# An antibody Fv against a Cellulosimicrobium DUF4240 protein

The starting design is an antibody Fv set against a DUF4240 domain-containing protein from Cellulosimicrobium, possibly just one domain of it.

Target sequence: MADRWRTEIDALLADDVSALERQVLADYEITDAELAEARDAYARCMSDRGLEADFGDGDGFSYGATQESQDAFRSASADPEAALDQIPTIADACADGTIWDIGLYYREMRSNPEGRSLLELWRECLESAGVDEIHDLTDQELQELVDDESYVPPPEVGTCVS

Starting design: VH: QVQLQESGPGLVKPSETLSLTCTVSGGLSKGYKWSWVRQPPGKGLEWIGYILHNGFSFYNPSLKSRLTISVDMSKSQFSLTLSSATAADTAVYYCARAGGTGPHGNEDYWGQGTLVTVSS VL: DIVMTQSPLSLPVTPGEPASISCRSSQSLKRSSRGNLLAWYLQKPGQSPQLLIYLGSFRASGVPDRFSGSGSGTDFTLKISRVEAEDVGVYYCMQFMLFHLTFGQGTRLEIK

Modelled complex:
Amino acid sequence: MADRWRTEIDALLADDVSALERQVLADYEITDAELAEARDAYARCMSDRGLEADFGDGDGFSYGATQESQDAFRSASADPEAALDQIPTIADACADGTIWDIGLYYREMRSNPEGRSLLELWRECLESAGVDEIHDLTDQELQELVDDESYVPPPEVGTCVS
Amino acid sequence: QVQLQESGPGLVKPSETLSLTCTVSGGLSKGYKWSWVRQPPGKGLEWIGYILHNGFSFYNPSLKSRLTISVDMSKSQFSLTLSSATAADTAVYYCARAGGTGPHGNEDYWGQGTLVTVSS
Amino acid sequence: DIVMTQSPLSLPVTPGEPASISCRSSQSLKRSSRGNLLAWYLQKPGQSPQLLIYLGSFRASGVPDRFSGSGSGTDFTLKISRVEAEDVGVYYCMQFMLFHLTFGQGTRLEIK
Repeated sequence: MADRWRTEIDALLADDVSALERQVLADYEITDAELAEARDAYARCMSDRGLEADFGDGDGFSYGATQESQDAFRSASADPEAALDQIPTIADACADGTIWDIGLYYREMRSNPEGRSLLELWRECLESAGVDEIHDLTDQELQELVDDESYVPPPEVGTCVS
Repeated sequence: QVQLQESGPGLVKPSETLSLTCTVSGGLSKGYKWSWVRQPPGKGLEWIGYILHNGFSFYNPSLKSRLTISVDMSKSQFSLTLSSATAADTAVYYCARAGGTGPHGNEDYWGQGTLVTVSS
Repeated sequence: DIVMTQSPLSLPVTPGEPASISCRSSQSLKRSSRGNLLAWYLQKPGQSPQLLIYLGSFRASGVPDRFSGSGSGTDFTLKISRVEAEDVGVYYCMQFMLFHLTFGQGTRLEIK
């Protein structure tokens, strides 16, 4: 597991995360079974709110409500015409602690297993172009350099970082 | 993989209903939002609304009173109607899929767009 | 409603030089635990918009590494490290923090 993902997961686990997130992320690996467990937790949260959750192939995600639940939302609202507009907000709340971070890191770690950041690309590309003086820069100092709109790297760096 | 294609009349008379259909090759997969976005000639993008496979739709408030989005899962199509058309509704209309891991998602696949002109 | 404001609205660039486009939102787009709910799109002349960056900083599949997104909260930047002729078009930021999706007004990038 690349150092980037370990660092990001450690930072996440230092926050107030759900028991599910702590269990799933503790070994820095998200299995298909653990993704399914997170999807199930999300669906249970939605079901408790009278809502349905649907998952497509890959990373697709949607929500629904039966007509009975829709009527309940309208009945409980001071503004029945906008009552269903709260459903996306409820879906967001249910995704916290269940599928949001677990789903994100499942996808990102599979598509970018090396954990390469744009800053790591800049460091490698600048060194390959002979800009060796950046070797002693901290990540913060390098980030400030590459963010400086007046900085013009050697021409070959643009192709390299791309 | 997913291809979206808009179809419908390119010319609509003022006060009549603008109507478009998006056909999705590969089907209307669960877990995605099926969106309409428009762009008046020479201007920026405006989100119109989206619909889920189960018929739930969410609309741009500025259009909501005239707007209906519908889905037909058996035809792998979703449709847009905008009543009481005016010249301000002249635009290229895009259908798109919104996806990703988040609950709202962002548009990742777009149709080619179709120009609808509202004119006498 | 979240208003998205881009600057500059017109950006002439010499090929091979860097370019930077700013996007500001009227509300924070930072989700409490992860990411910023902002995307960047490029619309090349005569084409549909194409996704470049999602969640503020993640490159979409097939997008060249010269494109990068940064920023947090309300201030976001798209950078092109070395502009190429094929990069001409209009760049849009879009928020997906609320169900009512909104776009910035667009930045037209042109070769001068």

Every structure and outcome here is computed, and none has been tested in the laboratory. Numbering runs sequentially along each chain and follows no antibody scheme.

The heavy-chain loops CDR-H1 and CDR-H2 lie along the target strands carrying D54, F61 and Y63, while CDR-H3 reaches the helices around target D92 and W100. Light-chain R31 and R34, in CDR-L1, form salt bridges with target D96 and D101. Each variant is built on and compared with the baseline, the best design so far.

## CDR-H3 and the surrounding loops

Problem: Heavy-chain G102 grazes target F61 and W100, and heavy-chain P103 rests against target F61, A91, D92 and W100. What does G102Y/P103V do?

Solution: The variant comes out behind in the prediction. The tyrosine meets target F61, I99, W100 and G103, but the valine holds no steady contact. The large ring may take up room its neighbor needs.

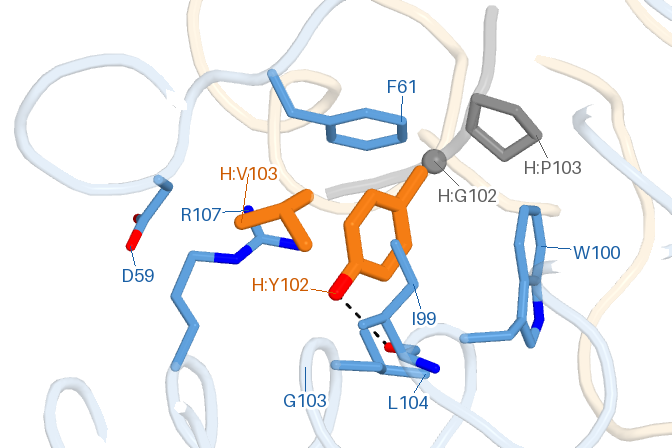
Heavy-chain G102Y/P103V near target F61, I99 and W100, with old side chains gray, new ones orange and target residues blue. Here and below, any dashes link polar atoms that lie close in one sampled model; the text counts only contacts that most of the models share.

Problem: Heavy-chain Y50 hydrogen-bonds to target Y63, while light-chain R34 touches target L12 and pairs with D101. How does heavy-chain Y50I with light-chain R34L fare?

Solution: The calculation strongly disfavors it. The antibody cannot be placed reliably, so its new contacts are unknown. A plausible cause is that hydrocarbon side chains can supply neither the hydrogen bond nor the salt bridge.

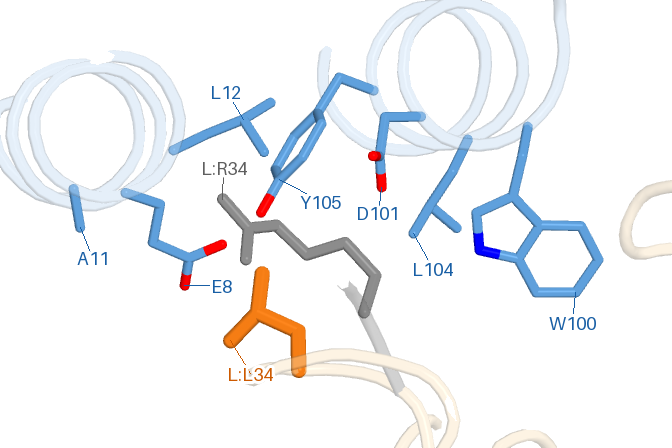
Light-chain R34L, overlaid on the earlier pose, near target L12 and D101.

Problem: What if light-chain R34L, at that same site by target L12 and D101, comes with light-chain F58Y, where the phenylalanine has no steady contact?

Solution: This pair is computed to be unfavorable. The leucine lies against target L104 and Y105 and the tyrosine against E108, while heavy-chain P103 loses target W100. The new packing probably fails to repay the lost salt bridge.

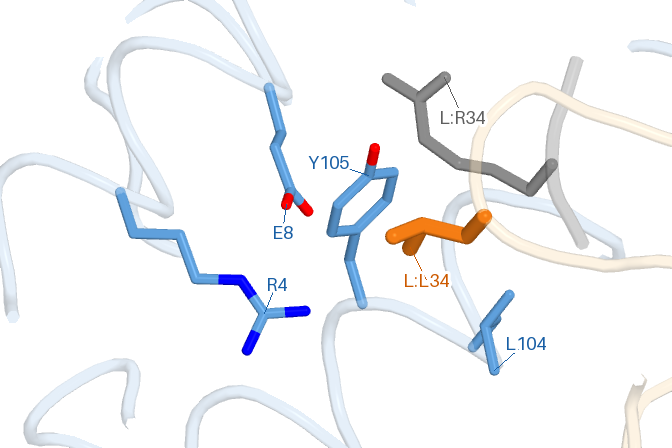
Light-chain R34L near target L104 and Y105, with the old binder overlaid on the new pose.

Problem: Heavy-chain L52 leans on target Y63, and heavy-chain T101 touches target G103 and hydrogen-bonds to R107. What follows from L52F/T101F?

Solution: The variant is favored by the calculation and becomes the baseline. Heavy-chain F52 covers target S62 as well as Y63. Heavy-chain F101 stays on target G103 and makes a backbone hydrogen bond with D59, though heavy-chain N54 loses its bond to target Y63. Broader coverage of the strand may help, but neither change is tested alone.

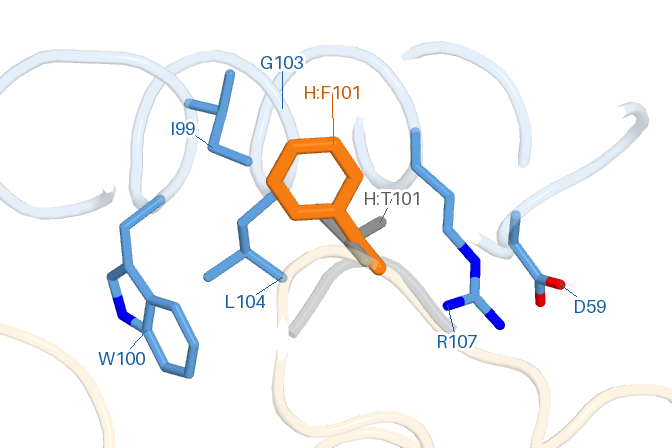
Heavy-chain T101F among target D59, G103 and R107.

Problem: Heavy-chain G31 bonds backbone to backbone with target F61, and heavy-chain F52 covers target S62 and Y63. How does G31R/F52Y compare?

Solution: It comes out far behind in the prediction, with no dependable placement on the target. An arginine in place of glycine may obstruct the close backbone approach, or the added hydroxyl may fit poorly against the strand.

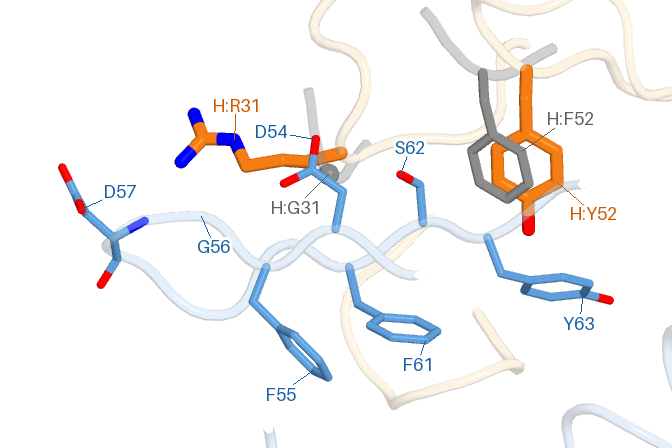
Heavy-chain G31R/F52Y beside target D54, F61, S62 and Y63.

Problem: Heavy-chain F101 contacts target D59 and G103, and light-chain S33 touches and hydrogen-bonds to target D15. What comes of heavy-chain F101S with light-chain S33N?

Solution: The pair is computed to be about neutral, so the baseline stays. The new serine hydrogen-bonds to target R107, as threonine did, and the asparagine keeps the bond to D15. This suggests that heavy-chain position 101 can use either a ring or a small polar group.

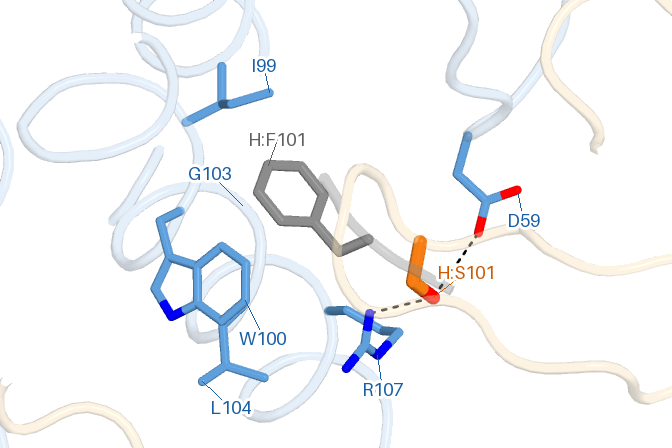
Heavy-chain F101S among target D59, G103 and R107.

## CDR-L1 and the acidic surface around target W100

Problem: Heavy-chain P103 now sits against target D92, A95 and W100, while light-chain S32 has no lasting contact. What about heavy-chain P103V with light-chain S32R?

Solution: This variant comes out ahead in the prediction, and both changes are carried forward. The arginine forms salt bridges with target E21 and D101 and touches D96, likely a good match for this acidic patch. The valine settles on target F61, I99 and W100. Heavy-chain Y102 occupied that surface in the first variant, which may explain why valine found no hold there.

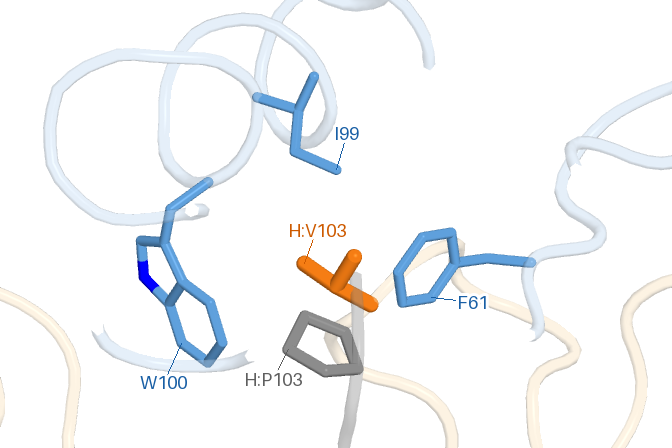
Heavy-chain P103V by target F61, I99 and W100, with the old binder overlaid on the new pose.

Problem: Light-chain R32 pairs with target E21 and D101, and light-chain L37 rests on target W100. What is the effect of R32E/L37F?

Solution: It is strongly disfavored by the calculation. The phenylalanine still meets target W100, but the glutamate loses the salt bridges and only brushes D15. Light-chain R34 moves from target E8 to D96. Placing a negative charge among acidic residues is the likelier cause.

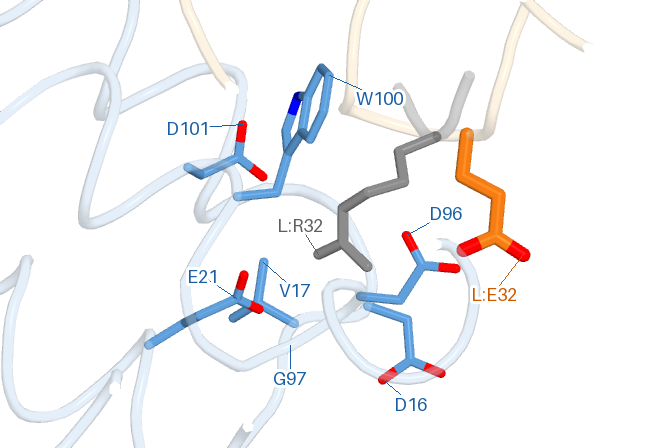
Light-chain R32E near target E21, D96 and D101.

Problem: Heavy-chain F58 touches target Y63, I87 and P88. Light-chain R31 pairs with target D92 and D96 and lies on W100, and light-chain F99 covers target D85 and P88. How does heavy-chain F58W with light-chain R31L/F99W do?

Solution: The combination is computed to be highly unfavorable. Both tryptophans keep the old packing partners, but the leucine has no steady contact and the antibody shifts on the target. Losing the arginine's salt bridges probably matters, although the bulkier rings may contribute.

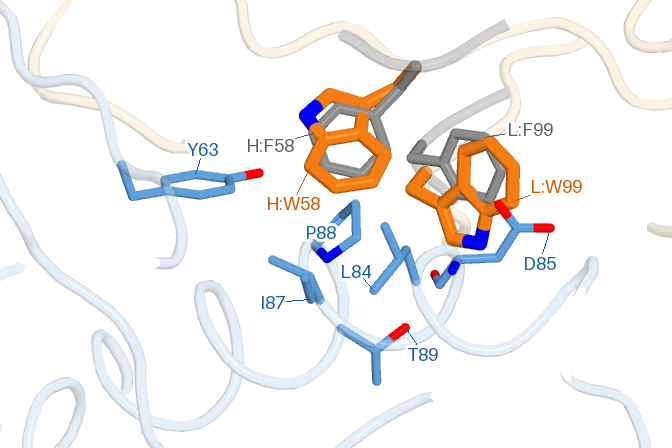
Heavy-chain F58W and light-chain F99W around target Y63, D85, I87 and P88.

Problem: Light-chain R31 engages target D92, D96 and W100, whereas light-chain S61 has no regular partner. What happens with R31T/S61R?

Solution: The variant falls far behind in the prediction, and no reliable arrangement emerges. Threonine is short and uncharged, so it cannot replace the salt bridges. Together with the leucine variant, this points to a need for light-chain R31, though neither variant isolates it.

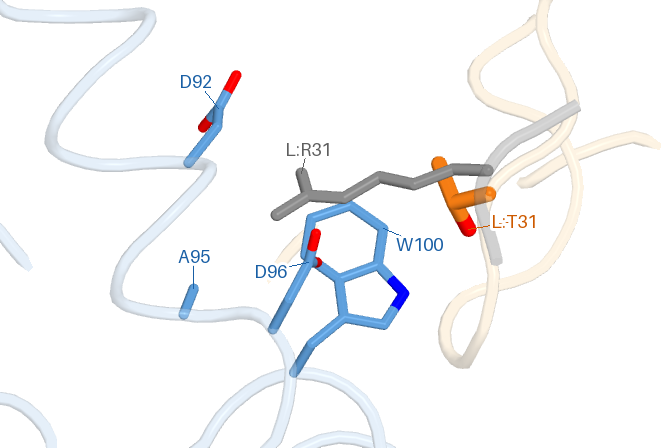
Light-chain R31T, overlaid on the earlier pose, near target D92, D96 and W100.

## CDR-H2 and the surface around target Y63 and P88

Problem: Heavy-chain F52 lies over target S62 and Y63, and light-chain F99 over target D85 and P88. Where does heavy-chain F52Y with light-chain F99L land?

Solution: The calculation disfavors it by a wide margin. The tyrosine retains only target S62 and the leucine only D85, while heavy-chain H53 loses its hydrogen bond to target D54. Thinner packing at both sites may be responsible.

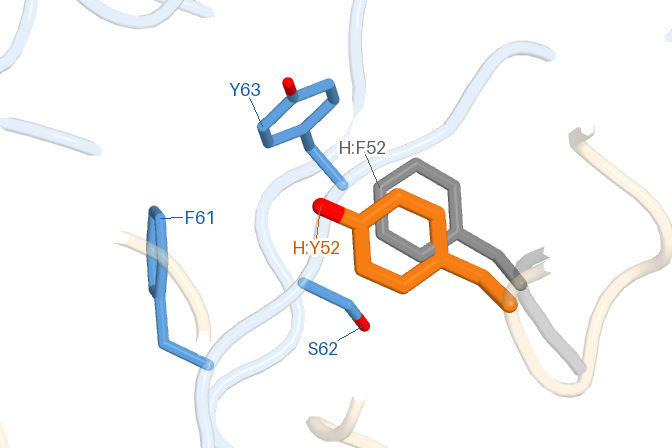
Heavy-chain F52Y by target F61, S62 and Y63, with the old binder overlaid on the new pose.

Problem: Heavy-chain K30 pairs with target D54 and touches G56, and heavy-chain F58 meets target Y63, I87 and P88. What does K30R/F58R bring?

Solution: It comes out behind in the prediction. Heavy-chain R30 keeps the salt bridge but loses the lysine's packing. Heavy-chain R58 pairs with target D85, hydrogen-bonds to the L84 backbone and rests on L84 and P88. Heavy-chain F56 trades target A65 and Q70 for Y63. These mixed gains and losses do not clearly explain the result.

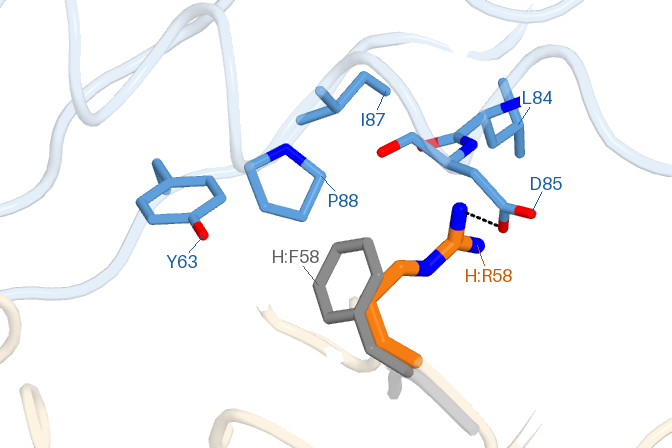
Heavy-chain F58R beside target L84, D85 and P88.

Problem: Heavy-chain F58 still meets target Y63, I87 and P88, heavy-chain G100 skims target D59, and light-chain G35 has no steady contact. How does heavy-chain F58R/G100S with light-chain G35H fare?

Solution: The set is computed to be favorable and becomes the baseline. The arginine repeats its contacts with target L84, D85 and P88. The serine hydrogen-bonds to target D59, and the histidine lies against and hydrogen-bonds to Y105. Since F58R also appears in the preceding variant, the difference probably lies in replacing the glycines or leaving out K30R.

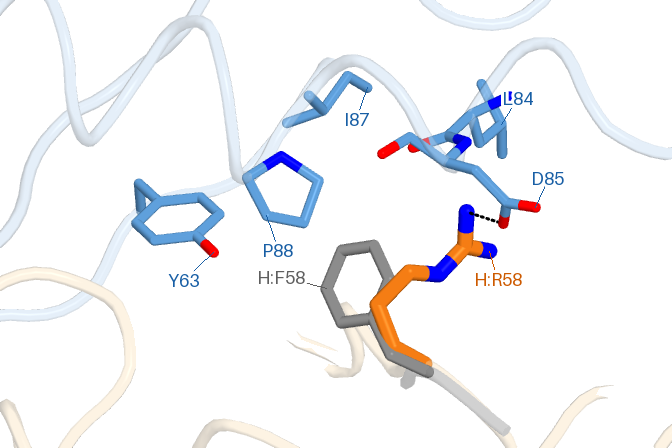
Heavy-chain F58R with target Y63, L84, D85, I87 and P88.

Problem: With heavy-chain F52 on target S62 and Y63, and light-chain F99 on target D85 and P88, what results from heavy-chain F52Y with light-chain F99Q?

Solution: This variant is heavily disfavored by the calculation. The tyrosine reaches target S62, Y63 and G64, but the glutamine scarcely meets D85 and T89. Heavy-chain G31, N54 and R58 lose hydrogen bonds to the target backbone. Every variant containing F52Y falls far behind, suggesting that the hydroxyl disturbs the fit, though another change always accompanies it.

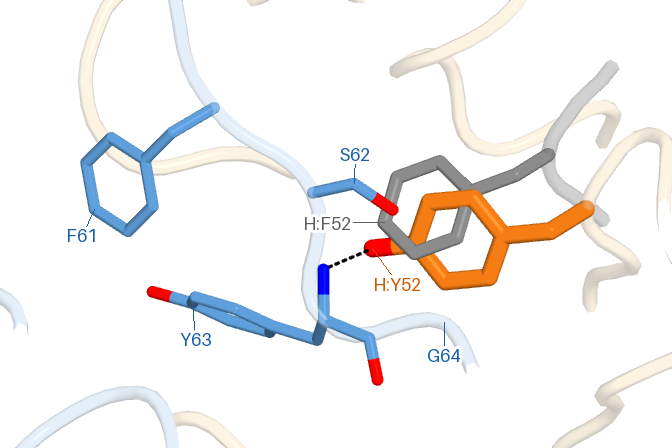
Heavy-chain F52Y along target S62, Y63 and G64.

Problem: In this baseline, heavy-chain N54 hydrogen-bonds to the backbone of target Y63, and light-chain R59 just reaches target S117. What about heavy-chain N54I with light-chain R59Y?

Solution: The pair comes out behind in the prediction. The isoleucine touches target G64 and the tyrosine R116, while light-chain D65 loses hydrogen bonds to target S117, L118 and L119. The added packing seemingly cannot make up for these bonds and the asparagine's.

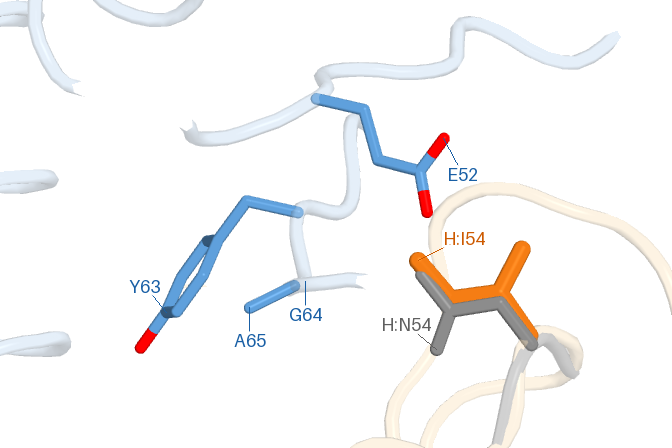
Heavy-chain N54I near target Y63 and G64, with the old binder overlaid on the new pose.

## The whole interface

The best design carries heavy-chain L52F/F58R/G100S/T101F/P103V and light-chain S32R/G35H. It comes out far ahead of the start in the prediction, and its interface is modelled with confidence.

Final design: VH: QVQLQESGPGLVKPSETLSLTCTVSGGLSKGYKWSWVRQPPGKGLEWIGYIFHNGFSRYNPSLKSRLTISVDMSKSQFSLTLSSATAADTAVYYCARAGSFGVHGNEDYWGQGTLVTVSS VL: DIVMTQSPLSLPVTPGEPASISCRSSQSLKRRSRHNLLAWYLQKPGQSPQLLIYLGSFRASGVPDRFSGSGSGTDFTLKISRVEAEDVGVYYCMQFMLFHLTFGQGTRLEIK

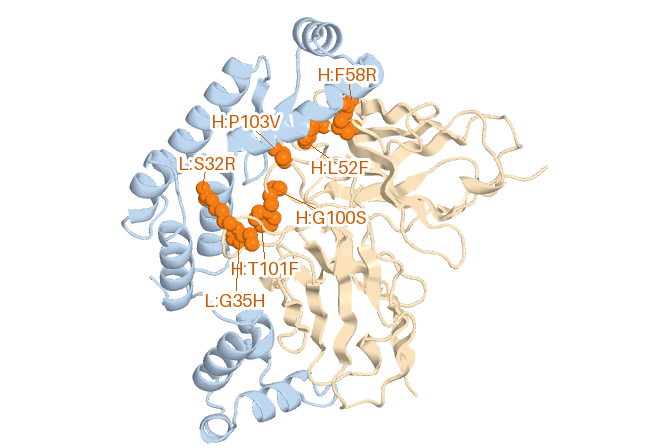
The final complex, with the target pale blue, the binder pale orange and side chains that differ from the start as orange spheres.

Because changes always come in groups, the preference at any one position is an inference. The predictions favor a positively charged CDR-L1. In the final model, light-chain R31 pairs with target D96 and D101, light-chain R32 with target E21 and D101, and light-chain R34 with target E8.

Along the target strands, they favor phenylalanine at heavy-chain 52, flanked by hydrogen bonds from heavy-chain G31, Y50, H53 and N54. Hydrophobic packing comes from heavy-chain V103 near target F61, light-chain L37 on target W100 and light-chain F99 on target P88. Heavy-chain S100 and light-chain H35 offer polar partners to target D59 and Y105. Heavy-chain 101 appears tolerant, and arginine at heavy-chain 58 is favored only in some combinations.

The predictions argue against neutral or acidic replacements for the CDR-L1 arginines, tyrosine at heavy-chain 52, a bulky heavy-chain 102 beside V103, loss of the ring at light-chain 99, and isoleucine in place of the hydrogen-bonding side chains at heavy-chain 50 and 54.